Client: The target is an archaeal type I restriction enzyme R protein N-terminal domain-containing protein: MYNGTFTKAELENLINFCLQKLRRLDRYLLDEEVNERTITHKLAEYLQQQIPEFNVDCEYNRFKQRDIKDIVKRLELPKDNNNWDDTKLSPVIPDIIIHERGPHGKNILVIEVKKSSSSSSETLDRNKLIAFTTDPLNYELGLFLKIGLDNEDDIMDWYFHGARIN

The starting antibody Fv, numbered sequentially along each chain, is: VH: QVQLVQSGAEVKKPGASVKVSCKASGFTYTHSADHWVRQAPGQRLEWMGWIEAKRGIEIYDAKFQGRVTITRDTSASTAYMELSSLRSEDTAVYYCARNLSHSMFRLVWGQGTLVTVSS VL: DIVMTQSPDSLAVSLGERATINCKSSQSLLEGGPQLIPLAWYQQKPGQPPKLLIYWASTRASGVPDRFSGSGSGTDFTLTISSLQAEDVAVYYCKQYDGTSTFGGGTKVEIK

Consultant: All structures and effects on binding here are computed predictions, not measurements.

Client: What does heavy H102→R do in the first trial?

Consultant: Predicted affinity decreases sharply. In CDR-H3, histidine rests against target T133, T134, N138 and H161 and hydrogen-bonds to both the side chain and backbone of N138. Arginine keeps most of the packing but neither bond, suggesting that the compact ring places its polar atoms where a long side chain cannot.

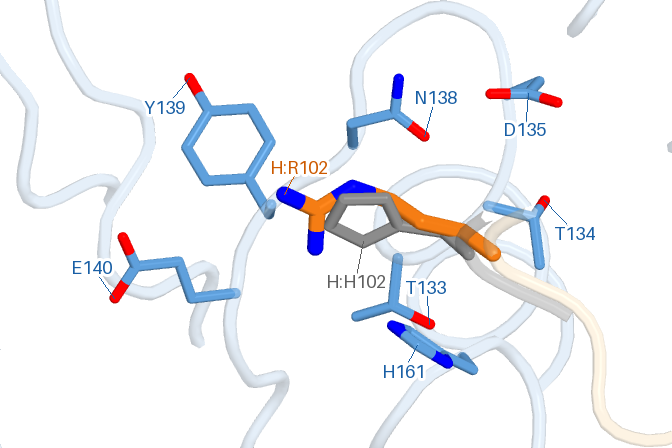
Heavy H102→R, with the old side chain gray, the new one orange, and target residues including T134, N138 and H161 blue. These views use one predicted model apiece and draw its polar contacts as dashes; a bond that most other predictions lack is treated as absent in the text.

Client: And light G99→S, in CDR-L3?

Consultant: It scores far below the starting design. Glycine makes a backbone-to-backbone hydrogen bond with target R164, whereas the serine variant has no reliable placement. A side chain may crowd this close approach or alter the loop's shape.

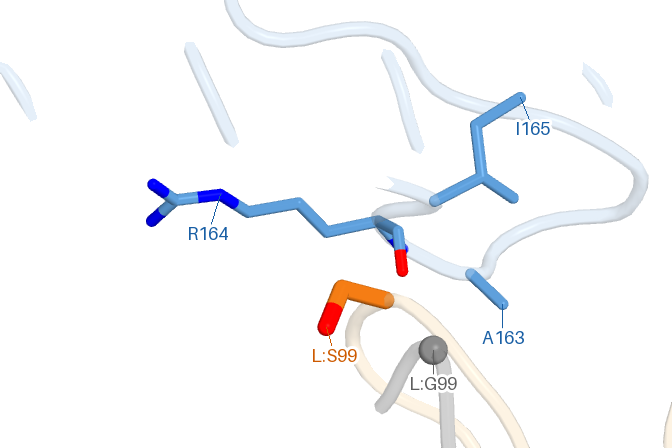
Light G99→S laid onto the earlier pose, beside target A163, R164 and I165.

Client: What about heavy S103→L, in CDR-H3?

Consultant: The predicted effect is strongly negative. Serine only grazes target H161, and the leucine complex is too uncertain to read. There may be too little room for leucine, but the contacts don't establish that.

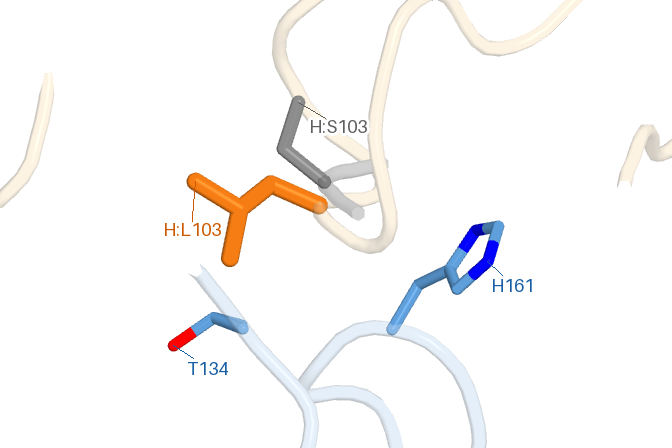
Heavy S103→L laid onto the earlier pose, with target T134 and H161.

Client: How does heavy I59→T fare?

Consultant: It is predicted to be very harmful. This CDR-H2 isoleucine lies against target I165. Smaller, more polar threonine probably covers that hydrophobic side chain less well, though there is no dependable pose to confirm it.

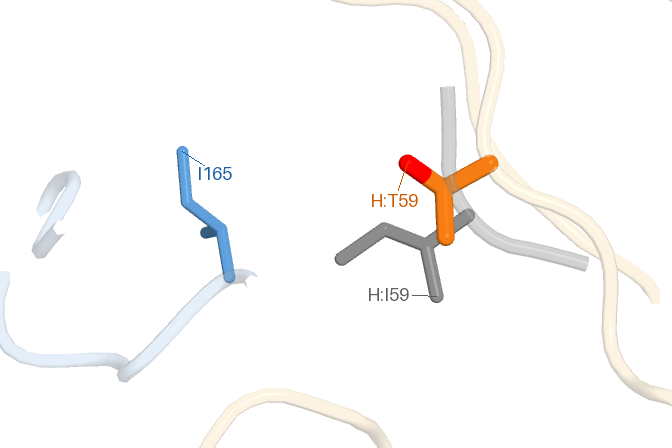
Heavy I59→T laid onto the earlier pose, next to target I165.

Client: And nearby, heavy I57→L?

Consultant: Predicted affinity is about unchanged, so isoleucine stays. Both isomers touch target K8, F160 and I165, suggesting that either hydrophobic shape fits. Some light-chain contacts disappear, including the bond from light G99 to target R164, without evident cost.

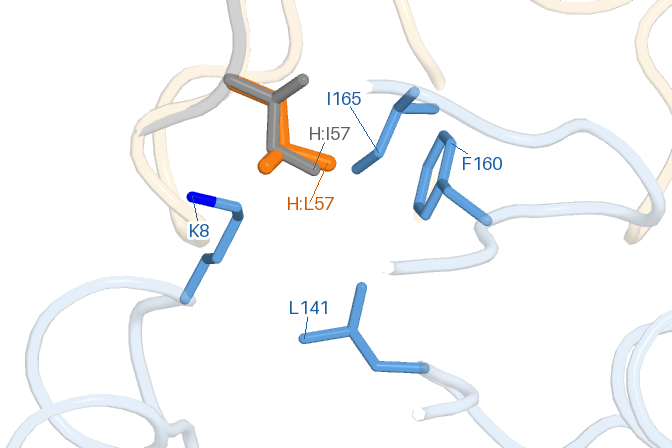
Heavy I57→L among target K8, L141, F160 and I165.

Client: What happens with light L36→F, in CDR-L1?

Consultant: Predicted affinity increases, and the change enters the working design. Phenylalanine keeps leucine's contacts with target L75, N127 and I130 and also reaches R74, so the broad ring may fill this patch better. Nearby, light E31 gains a salt bridge to target R126, and light Q35 bonds to the backbone of target L75. Heavy Y29 and H31 give up some contacts.

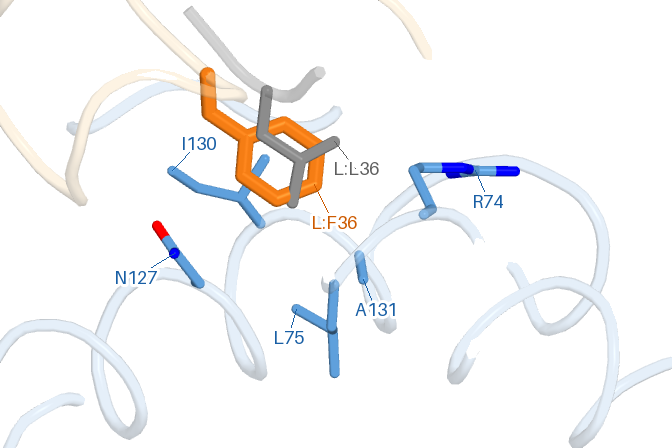
Light L36→F with target R74, L75, N127 and I130.

Client: What about light G32→Y in the same loop?

Consultant: It scores above the working design and is kept. Glycine offered a backbone hydrogen bond to target N127. Tyrosine instead lies against target R126, I130 and Y159 and hydrogen-bonds to Y159 and R164. Contacts also appear elsewhere, including a bond from light Q35 to the backbone of target R74, while light E31 loses its salt bridge. The benefit could come from the ring or from these surrounding shifts.

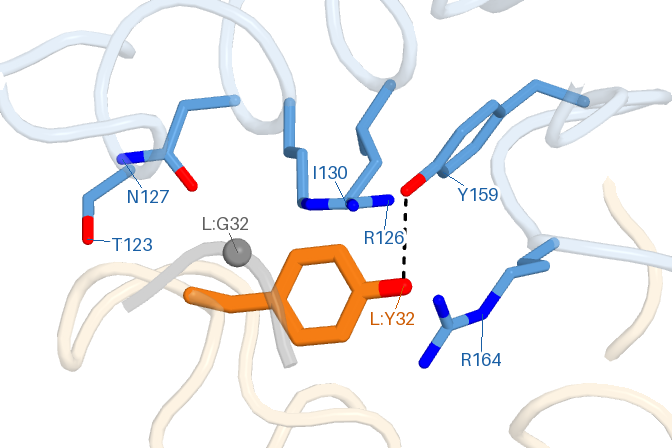
Light G32→Y with target R126, N127, I130, Y159 and R164.

Client: And light P34→V?

Consultant: Predicted affinity decreases greatly, so proline remains. Neither residue holds a consistent contact with the target here. However, light Y32 loses its bonds to target Y159 and R164, and heavy M104 loses its backbone bond to target H161. Proline restricts the backbone, so it plausibly holds CDR-L1 in a shape that the wider interface depends on.

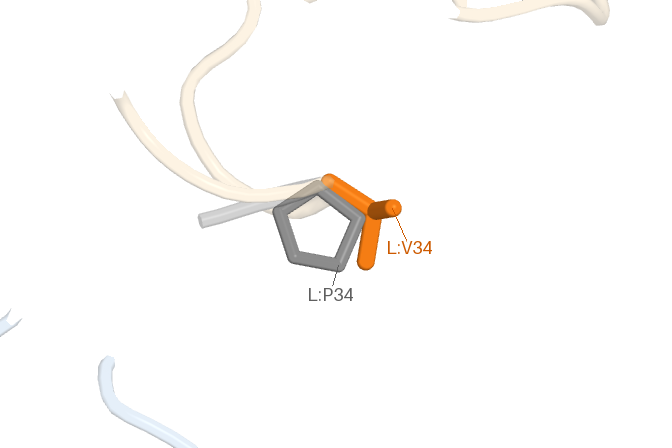
Light P34→V, with no target residue close enough to draw.

Client: Back in CDR-H2, what does heavy R55→L do?

Consultant: The predicted effect is positive, and leucine is carried forward. Arginine lay against target E140 and formed a salt bridge with it. Leucine keeps the backbone bond to target K8 and settles against target L141 and F160. Covering those hydrophobic residues is probably worth more than a charge pair that competes with water. The bridge from light E31 to target R126 also returns.

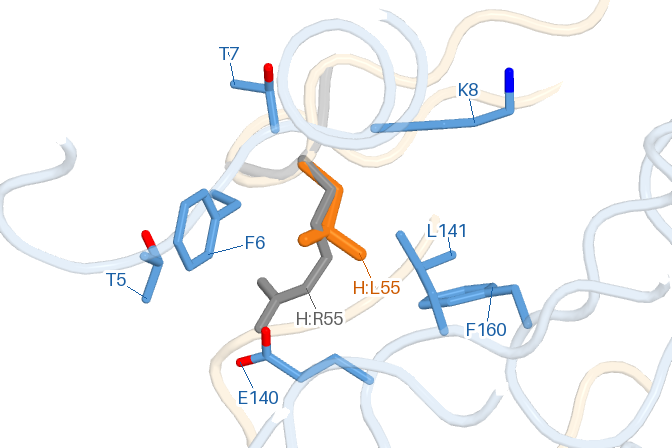
Heavy R55→L with target K8, E140, L141 and F160.

Client: How does light E31→L compare?

Consultant: It scores level with the working design and is not adopted. Glutamate forms salt bridges with target R126 and R164, while leucine retains only the packing against R126. Those charge pairs apparently add little on balance.

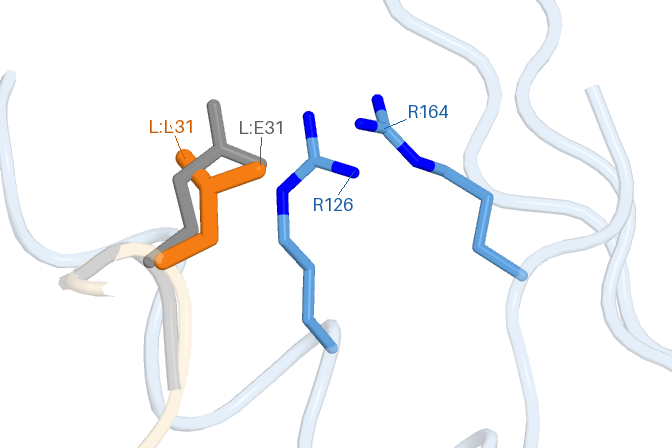
Light E31→L beside target R126 and R164.

Client: What about the reversal, light Y32→G?

Consultant: It is predicted to be harmless, though with no gain, so tyrosine stays. The ring's packing and hydrogen bonds vanish, and glycine's backbone bond to target N127 returns. Tyrosine's earlier advantage may depend on context, since the working design now has heavy L55, but the contacts don't explain the difference.

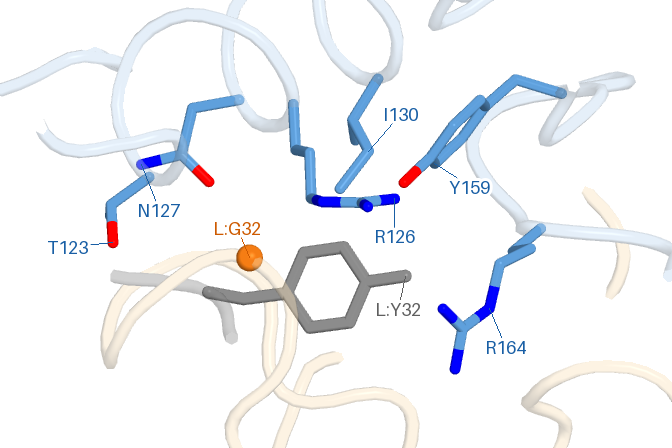
Light Y32→G with target R126, N127, I130, Y159 and R164.

Client: And light Y97→S, in CDR-L3?

Consultant: The predicted effect is neutral, and the working design stands. Either residue only brushes target A163 and R164, which suggests that this ring contributes little to the interface.

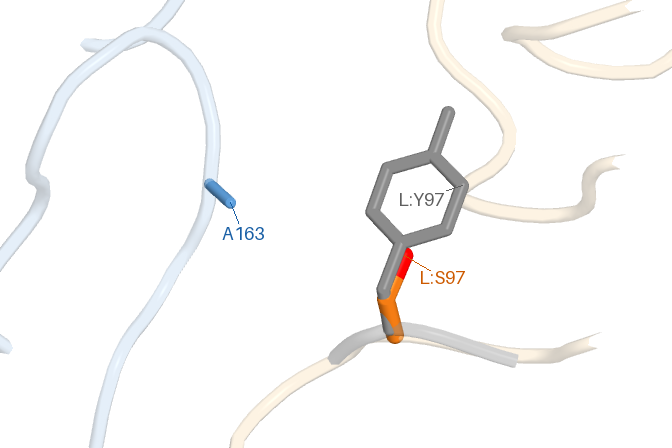
Light Y97→S near target A163.

Client: What comes of light G33→S?

Consultant: Predicted affinity holds about steady, and glycine is retained. Serine preserves the backbone hydrogen bond to target N127 and adds another through its side chain, while light Y32 loses its bond to target R164. These may offset each other, or both may matter little.

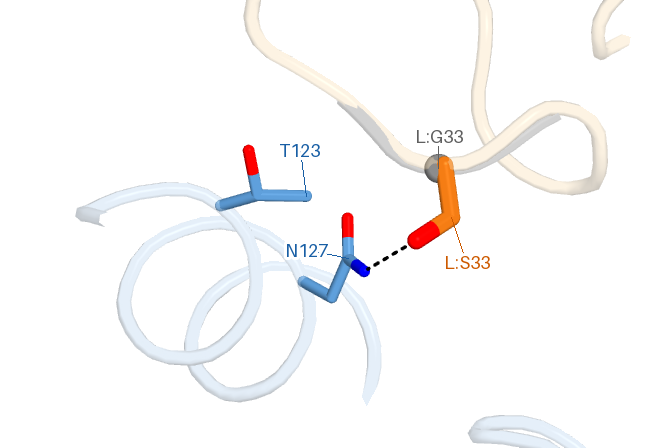
Light G33→S with target T123 and N127.

Client: And heavy L55→D?

Consultant: It scores far below the working design, which keeps leucine. Aspartate touches target T7 and K8 and bonds to the K8 backbone, but leaves L141 and F160. Heavy H102 and M104 also lose bonds to target N138 and H161, respectively. A carboxylate probably suits neither the hydrophobic patch nor the nearby negative charge of target E140.

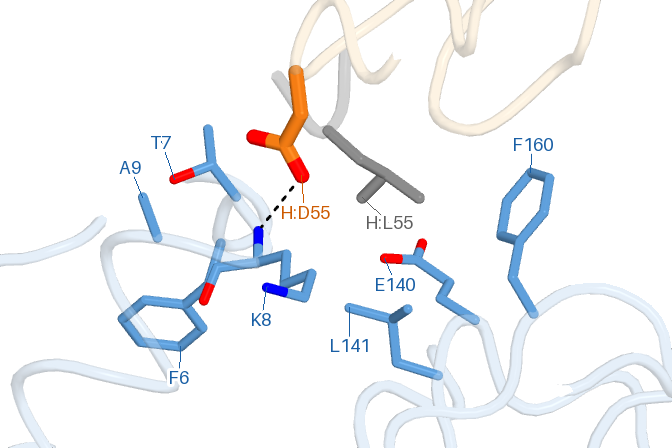
Heavy L55→D with target T7, K8, E140, L141 and F160.

Client: Which design is best overall?

Consultant: The one carrying light L36→F + light G32→Y + heavy R55→L. Its predicted affinity is far above the start's, and its interface is modelled with confidence.

Its sequence is: VH: QVQLVQSGAEVKKPGASVKVSCKASGFTYTHSADHWVRQAPGQRLEWMGWIEAKLGIEIYDAKFQGRVTITRDTSASTAYMELSSLRSEDTAVYYCARNLSHSMFRLVWGQGTLVTVSS VL: DIVMTQSPDSLAVSLGERATINCKSSQSLLEYGPQFIPLAWYQQKPGQPPKLLIYWASTRASGVPDRFSGSGSGTDFTLTISSLQAEDVAVYYCKQYDGTSTFGGGTKVEIK

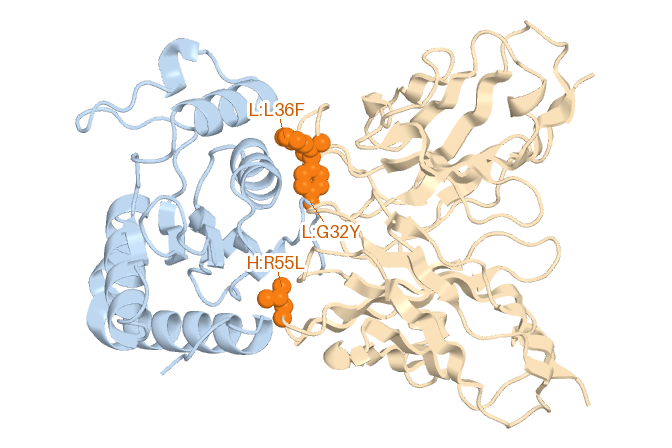
The whole final complex, with the target pale blue, the binder pale orange and the side chains that differ from the start as orange spheres.

Client: So what does this target want from a binder?

Consultant: The predictions favor hydrophobic cover over target L141, F160 and I165, supplied by heavy W50, leucine at heavy 55, and isoleucine or leucine at heavy 57. Beside that patch they favor precise hydrogen bonding, with heavy H102 meeting target N138, and heavy Y29, N99 and the M104 backbone meeting target H161.

On the light chain, they favor phenylalanine at 36, against target R74, L75, N127 and I130. Tyrosine at light 32 is predicted to help in one setting but is dispensable later, and light 31, 33 and 97 tolerate the changes tried.

They also favor keeping light P34, light G99, heavy I59 and heavy S103, even though these make little direct contact. Avoid arginine at heavy 102, aspartate at heavy 55, threonine at heavy 59, valine at light 34, and added bulk at light 99 or heavy 103.